# Swaps in a minibinder against a bacterial FMN-binding domain-containing protein

Target sequence (possibly a single domain of the protein): MESRYQDGAYSADGWYGSLPSSIGVELTLEDDVITDVGVTTHATDPTSLDYQQRFADAVPEVVIGRPIDEVRVSELAGSSGTPDGFNDALDRIKNEASR

Starting minibinder, 92 residues: EPRLEGETEEERKERVRKRYKRKMESYQEPHAEIQAHIVKLAGKIQAIENSKEGKTKKGKKEIKKLRKQLKSARANLAHVEKSMREIALLLS

Predicted complex (target, then binder):
């Protein structure tokens, strides 16, 4: 009926792995739908950076236009643990944006 | 953040406070985990440096690897602490 989340622009870090590793996630919500998304890489070693960048390049086309509650990315572009970090960031944004 | 239509200033303040308090809470665990990891890395480096291995080619290579990880972990901590300070200002 009413949206679960306040419309707006949000950002969060998402953590994964044992260090932990992280990415930055920025997105916009309108009526609980993701209308834009971006991922910022945080890794400095070449292997991790490559995984994060491949994920960052691929994720917009699979999440934009979808209700945020329906998004859970599991495997994308061979990006190892990065999807876990993205899903963690989504959980943090949903908590921040909750009405 | 601007007021929503029909919202009082007190209602706006409470909404904004609630949002950023949740955001601050979300940093607590990663903040602690990064700090613990820094301590662990520093301890590993010192243990190797104080041992016979620290004088070997293998030991020096391992120290160099750990120092790169430590630099990365310290950068992560700085990012997290900056974010937390910015949120704290919004809550003040």
């Amino acid at each position: 009926m009413e949206s679960r989340y306040q419309d707006g622009a949000y950002s969060a870090d998402g953590w994964y792995g044992s260090l932990p590793s992280s990415i930055g996630v920025e997105l916009t919500l309108e009526d609980d739908v993701i209308t834009d998304v971006g991922v910022t890489t945080h890794a400095t070693d070449p292997t991790s950076l490559d995984y994060q960048q491949r994920f960052a390049d691929a994720v917009p086309e699979v999440v934009i236009g979808r209700p945020i509650d329906e998004v859970r990315v599991s495997e994308l572009a061979g990006s190892s643990g990065t999807p876990d970090g993205f899903n963690d960031a989504l959980d943090r944004i949903k908590n921040e944006a909750s009405r | 953040e601007p007021r929503l239509e029909g919202e009082t200033e007190e209602e706006r303040k409470e909404r904004v406070r609630k949002r950023y308090k949740r955001k601050m809470e979300s940093y607590q665990e990663p903040h602690a985990e990064i700090q613990a990891h820094i301590v662990k890395l520093a301890g590993k480096i010192q243990a190797i440096e104080n041992s016979k291995e620290g004088k070997t080619k293998k030991g020096k290579k391992e120290i160099k690897k750990l120092r790169k990880q430590l630099k990365s972990a310290r950068a992560n901590l700085a990012h997290v602490e900056k974010s937390m300070r910015e949120i704290a200002l919004l809550l003040s």

The site on this FMN-binding domain-containing protein took in a helix bearing R92, N95 and E96, strand residues from A9 to W15, and loop residues including L19, P20, H42 and S98. The binder's first helix lay across it, with R19, R22 and K23 gathered around target E96, Y27 and P30 against target W15, and I34 and H37 at the target's L19–P20 loop. From the binder's second helix, H79 reached target D13 and H42.

All structures and changes in binding here came from computation, and none was measured. Each mutant was compared with the baseline, the most favored design at that point.

## 1. R19V

With R19V in the first helix, predicted binding was far weaker. The arginine had formed a salt bridge with target E96, hydrogen-bonded to the backbone of target A9 and rested against target Y10. A short, uncharged valine cannot supply those polar contacts, which may explain the loss, although the mutant could not be placed reliably on the target.

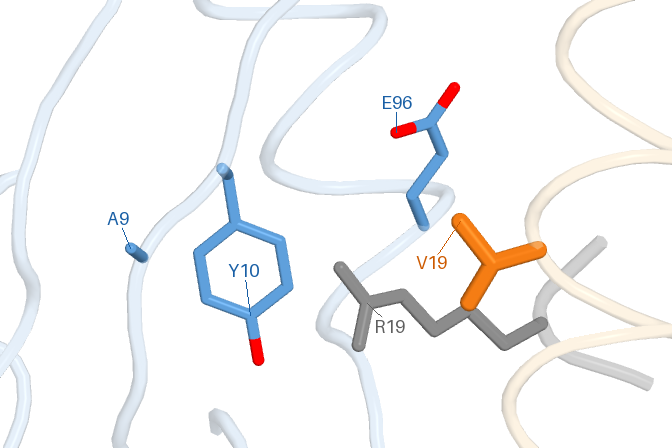
R19V, with the old side chain in gray, the new one in orange, and target A9, Y10 and E96 in blue. These views use one predicted model apiece and draw its polar contacts as dashes; some don't hold up in repeat predictions, and the text doesn't count them.

## 2. N76E

The second-helix swap N76E was predicted to stabilize the complex, and the mutant became the baseline. Asparagine had only grazed target P20, whereas glutamate hydrogen-bonded to target W15 and S22. Its extra reach plausibly brought an acceptor within range of the indole NH and the serine hydroxyl. Binder Q69 also settled against target L19.

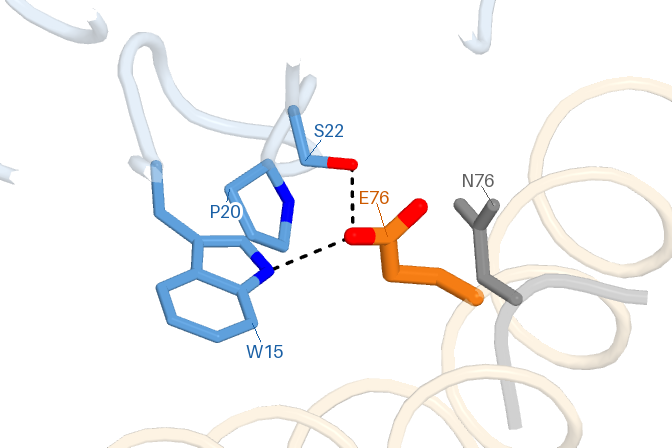
N76E beside target W15, P20 and S22.

## 3. K18E

By the model, K18E in the first helix made the design less likely to bind, and it was not kept. Lysine had brushed target R99, while glutamate found no lasting partner. Binder S83 even gained a hydrogen bond to target D13, so the contacts did not readily explain the decline.

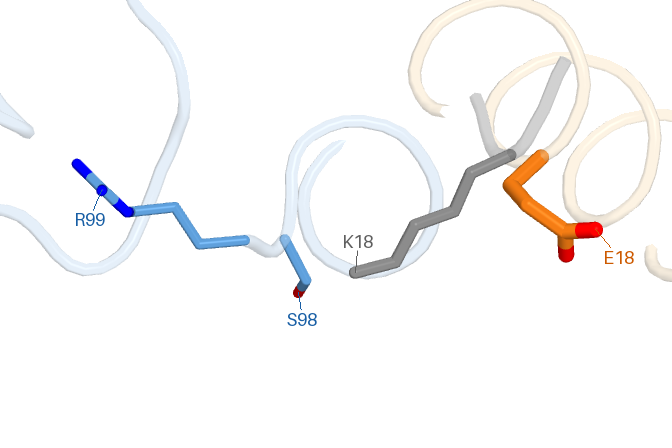
K18E with target S98 and R99.

## 4. R19E

R19E was predicted to destabilize the complex severely, leaving the baseline unchanged. No trustworthy bound arrangement emerged. Glutamate would put a negative charge where arginine had paired with target E96, and it cannot donate a hydrogen bond to the backbone of target A9. Since neutral valine also fared badly, losing arginine probably mattered apart from any repulsion.

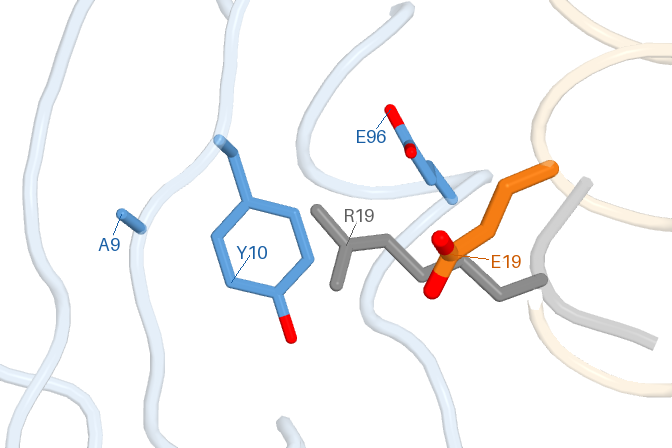
R19E with target A9, Y10 and E96.

## 5. E14A and H37T

Together, the first-helix swaps E14A and H37T gave stronger predicted binding, and both were carried forward. Binder position 14 had no consistent contact with the target before or after. Threonine at 37 did what histidine had done in the baseline, leaning on target L19 and hydrogen-bonding to its backbone. These contacts left the gain unexplained, and neither swap could be credited alone.

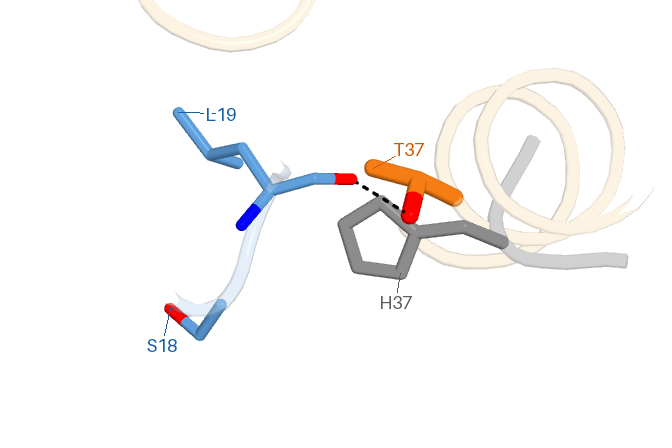
H37T next to target S18 and L19.

## 6. K23I and E76S

The mutant carrying K23I and E76S, one in each helix, was much less likely to bind, by the model, and was dropped. Isoleucine still touched target E96 but lacked lysine's salt bridge to it and hydrogen bond to the backbone of target S11. Serine at 76 lost the bond to target S22 and only skimmed target P20.

Binder R19, R22 and H79 also gave up contacts, though binder I34 gained one with target W15. Removing a positive charge beside target E96 was a plausible cause, but the swaps were not tested separately.

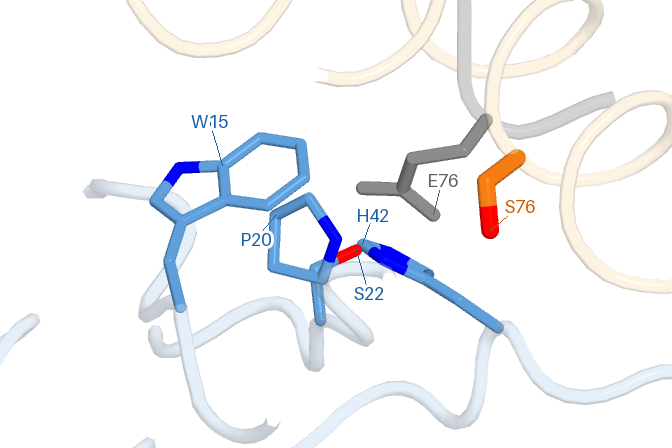
E76S among target W15, P20, S22 and H42.

## 7. Y27F

Predicted binding weakened with Y27F in the first helix, so tyrosine stayed. Phenylalanine kept a ring against target W15 but, lacking the hydroxyl, lost the hydrogen bond to target D13. Both this ring and binder H79 also stopped packing against that aspartate. The hydroxyl therefore seemed to help seat this part of the binder on the strand.

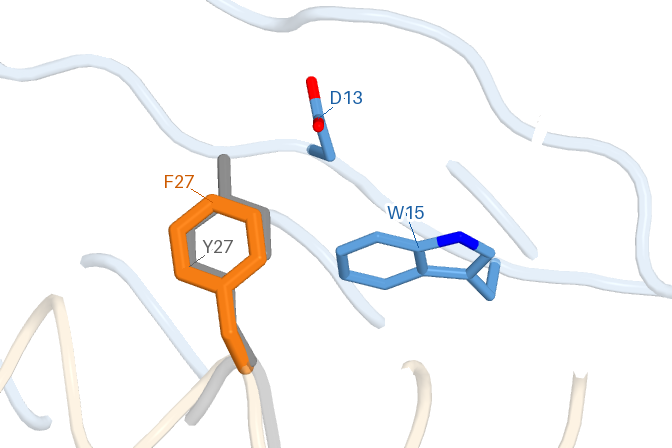
Y27F with target D13 and W15.

## 8. S26E and P30V

Pairing S26E with P30V in the first helix left predicted binding about the same, and neither was adopted. Serine's backbone hydrogen bond to target R92 gave way to a salt bridge from glutamate, whose charge also came close to the negative target E96. Valine lay against target W15 as proline had.

Binder E33 gained contact with target P20, while binder R19 lost its hold on target A9 and Y10, and binder R22 its bond to target S98. Gains and losses may have cancelled.

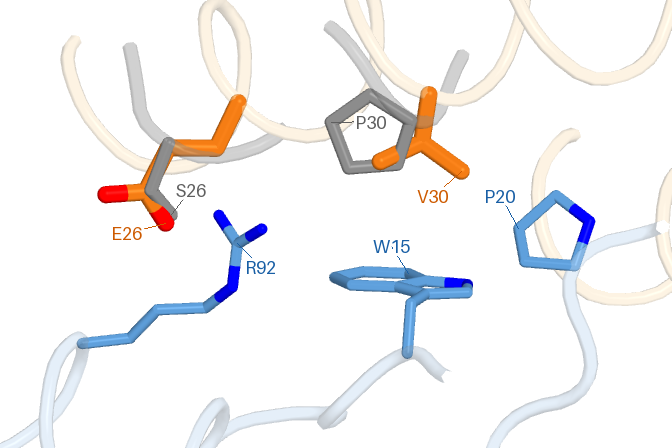
S26E and P30V with target W15, P20 and R92.

## 9. R19A and Y20V

A large destabilization was predicted for the neighboring swaps R19A and Y20V, and the baseline stood. Alanine kept only a faint contact with target E96 in place of arginine's network, and valine lost tyrosine's marginal touch on the same residue. Binder R22 and K23 also lost their bonds to the backbones of target S98 and S11. The earlier mutants pointed to R19A as the likelier cause, without excluding Y20V.

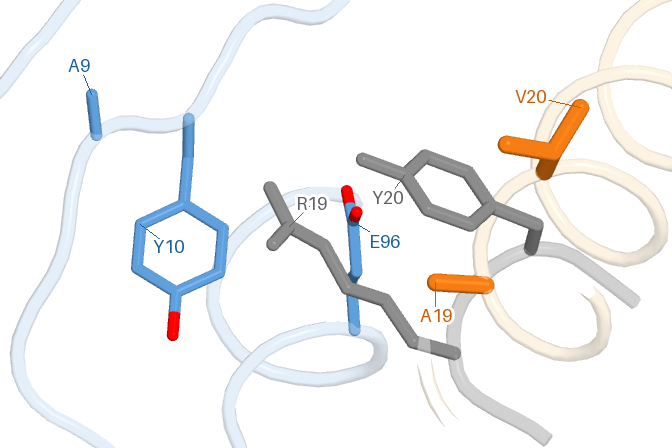
R19A and Y20V with target A9, Y10 and E96.

## 10. E33M

E33M in the first helix made no appreciable difference to predicted binding and was not retained. Glutamate and methionine alike sat at the fringe of target L19 and P20. With so little contact, a more hydrophobic side chain presumably had little surface to bury.

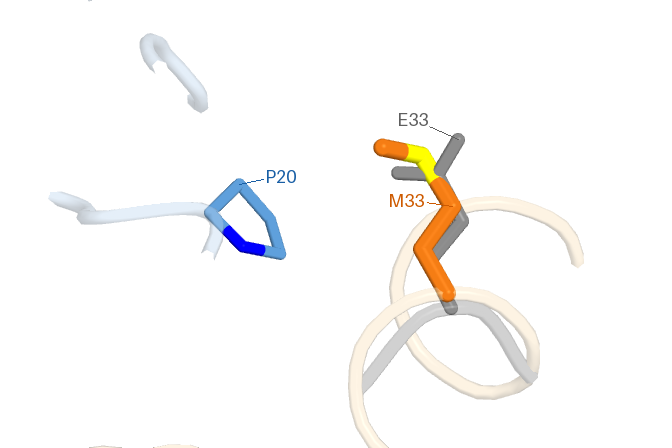
E33M near target P20.

## 11. E76N

Restoring the starting residue with E76N left the design about as likely to bind, by the model, and glutamate remained in the baseline. Asparagine kept the hydrogen bond to target S22 and added one to the backbone of target P20. Binder I34 replaced binder Y27 against target W15.

This did not mirror mutant 2, but the baseline now included E14A and H37T, and here asparagine made polar contacts it had lacked at the start. A negative charge at 76 was apparently unnecessary.

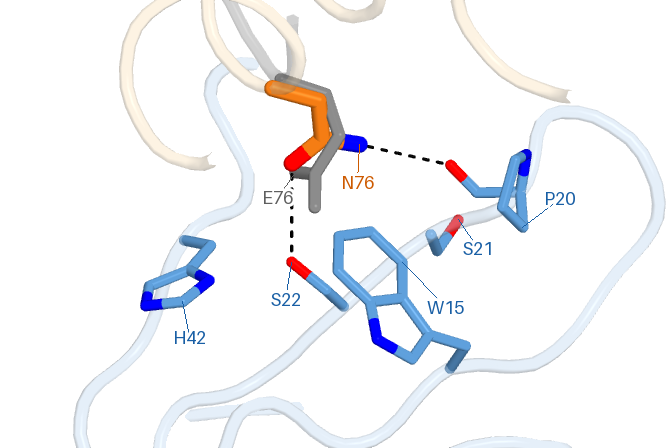
E76N among target W15, P20, S21, S22 and H42.

## 12. E76T

At the same position, E76T strengthened predicted binding and entered the baseline. Threonine gave up the hydrogen bond to target S22 and nestled against target W15. Meanwhile, binder Y27 lost contact with that tryptophan, and binder I34 with target P20.

Threonine's methyl group may suit the indole ring well enough to outweigh a surface hydrogen bond, for which water competes. Serine, which lacks the methyl, had not made this contact, although it was seen only alongside K23I.

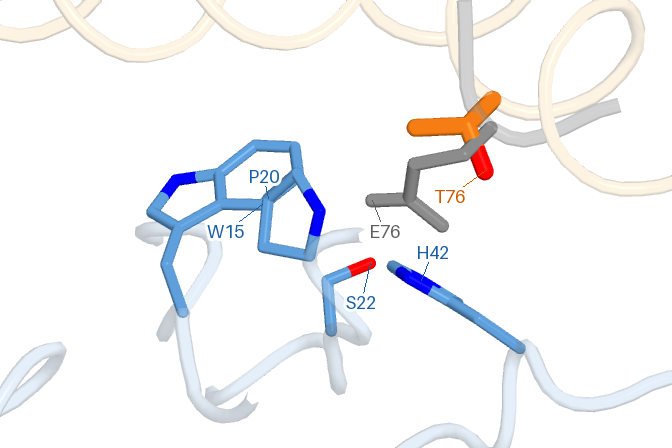
E76T with target W15, P20, S22 and H42.

## 13. R22M and K23Y

Predicted binding fell sharply when R22M and K23Y were combined in the first helix, and both were discarded. Methionine lay against target N95 and E96 but could not reproduce arginine's hydrogen bonds to the backbones of target N95 and S98. Tyrosine scarcely reached target S11, losing lysine's bonds to it and the salt bridge with target E96. New nonpolar contacts from binder Y27 and I34 evidently did not compensate.

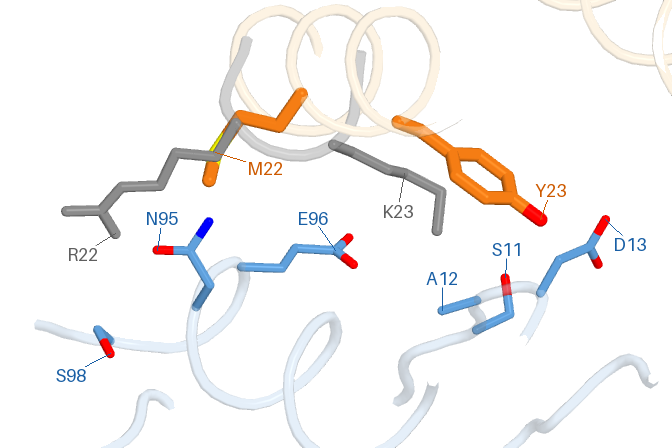
R22M and K23Y with target S11, A12, D13, N95, E96 and S98.

## 14. R19W

The R19W mutant was far less likely to bind, by the model, so arginine was retained. Tryptophan preserved the packing against target Y10 and E96, but the salt bridge and the bond to the backbone of target A9 disappeared. Alongside the valine, glutamate and alanine mutants, this suggested that the position needed arginine's charge and hydrogen bonding as well as its bulk.

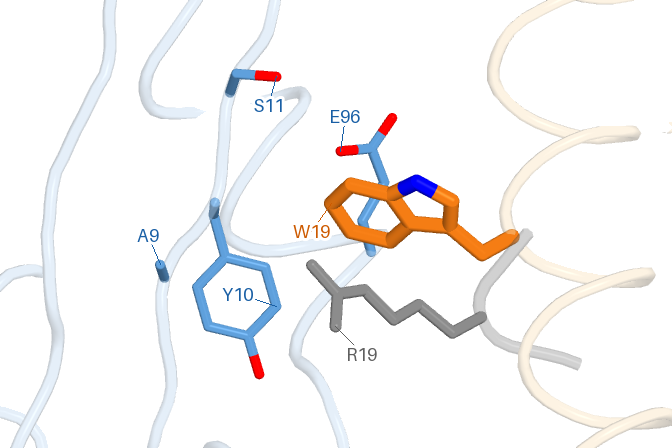
R19W beside target A9, Y10, S11 and E96.

## 15. E33F

The predicted stability of the complex was essentially unchanged by E33F, which was not taken forward. In this baseline glutamate rested on target P20, and phenylalanine extended that contact to target S18. Acidic, aliphatic and aromatic side chains had now performed alike, as might be expected at a tolerant edge of the interface.

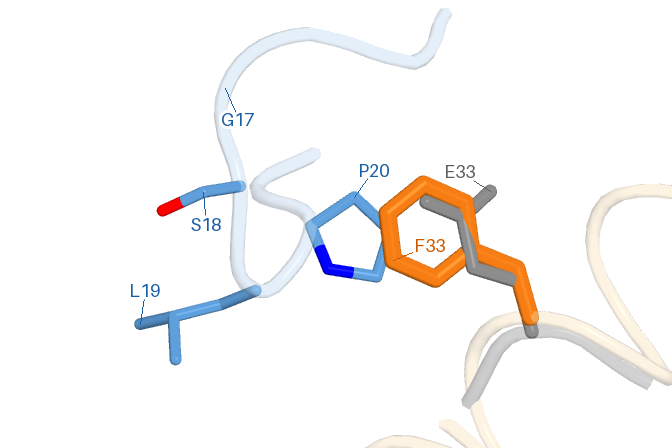
E33F along target G17, S18, L19 and P20.

## 16. Y20F and H79F

Y20F in the first helix and H79F in the second were jointly predicted to destabilize the complex, and were set aside. Phenylalanine at 20 lost a glancing contact with target E96. At 79 it still sat against target D13 and H42 but could not make histidine's hydrogen bond to the aspartate. That loss echoed Y27F and was a reasonable suspect, though Y20F may have contributed.

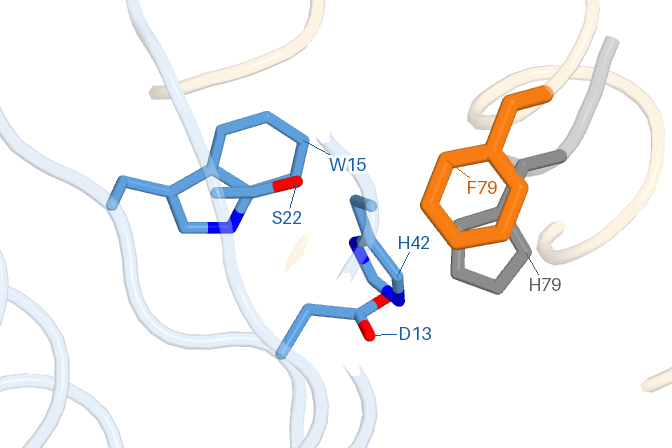
H79F with target D13, W15, S22 and H42.

## 17. R22Q

Weaker binding was predicted for R22Q, and the baseline kept its arginine. The shorter, neutral glutamine hardly met target N95 and E96, and the bonds to the backbones of target N95 and S98 were gone. Binder K23 also lost its packing against target E96. Arginine's long, positive side chain probably suited the backbone carbonyls near the end of the target helix, which methionine had also left unbonded.

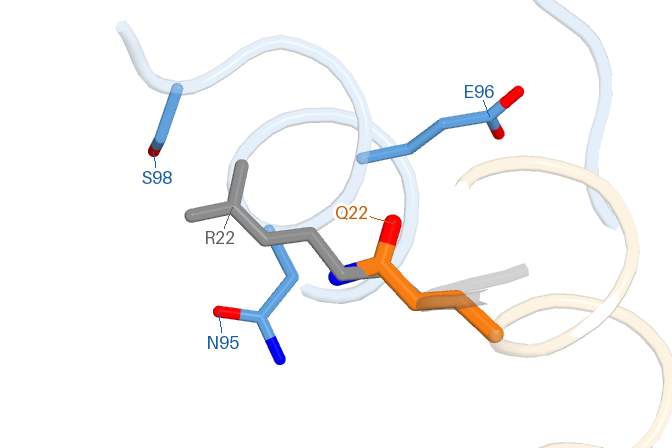
R22Q near target N95, E96 and S98.

## 18. P30L

P30L in the first helix greatly weakened predicted binding and was rejected. Leucine still lay against target W15, but binder R19 lost its salt bridge to target E96, binder Y27 its packing with target D13, and binder T37 its bond to the backbone of target L19. Binder R22 and Q69 gained contacts with target S98 and L19, respectively.

Such scattered changes suggested that the larger side chain shifted how the helix sat. The smaller valine had been tolerated alongside S26E, so proline itself may not have been essential.

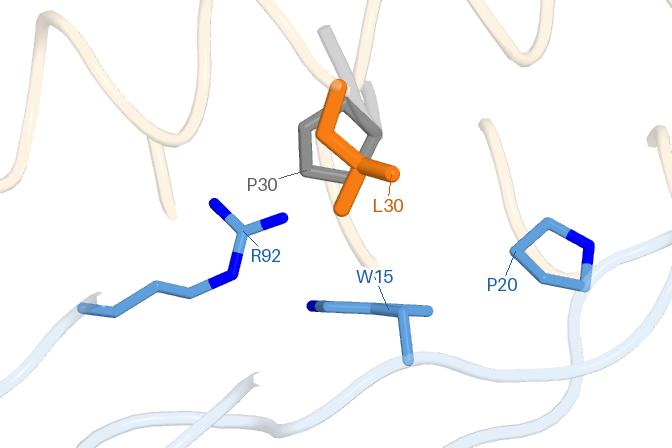
P30L with target W15, P20 and R92.

## The final design and what the target favors

The best design was mutant 12, which differed from the start by E14A, H37T and N76T, the last reached by way of glutamate. Its predicted binding was far stronger than the starting design's, and its interface was modelled with confidence.

Final sequence: EPRLEGETEEERKARVRKRYKRKMESYQEPHAEIQATIVKLAGKIQAIENSKEGKTKKGKKEIKKLRKQLKSARATLAHVEKSMREIALLLS

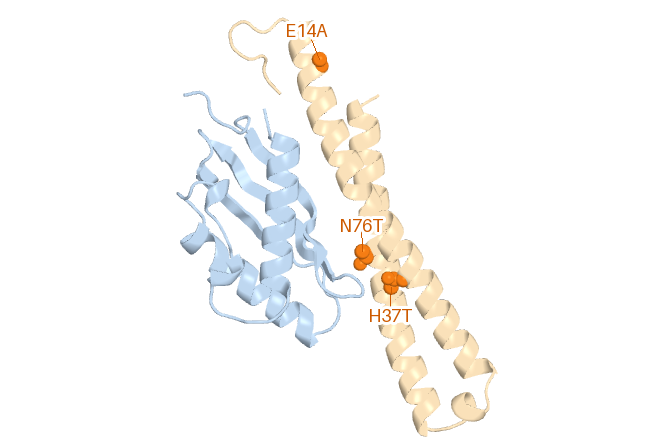
The whole final complex, with the target in pale blue, the binder in pale orange and the side chains that differ from the start as orange spheres.

The predictions favored long, positive hydrogen-bond donors around target E96. Binder R19 and K23 paired with its charge and bonded to the neighboring strand, while binder R22 held the backbone of target N95 and S98. The evidence was firmest for R19, and K23 was only changed together with other residues. At target D13, the preference was for rings that can also hydrogen-bond: tyrosine at binder position 27 and, less certainly, histidine at 79.

Against target W15, compact side chains were favored, with proline at binder position 30 and threonine at 76, joined by V80. Threonine at 37 fitted against target L19, though its benefit could not be separated from that of E14A, and position 33 accepted varied chemistry. The predictions argued against neutral or acidic replacements in the binder's basic cluster, glutamate at 18, removing the polar groups that face target D13, and a side chain as large as leucine at 30.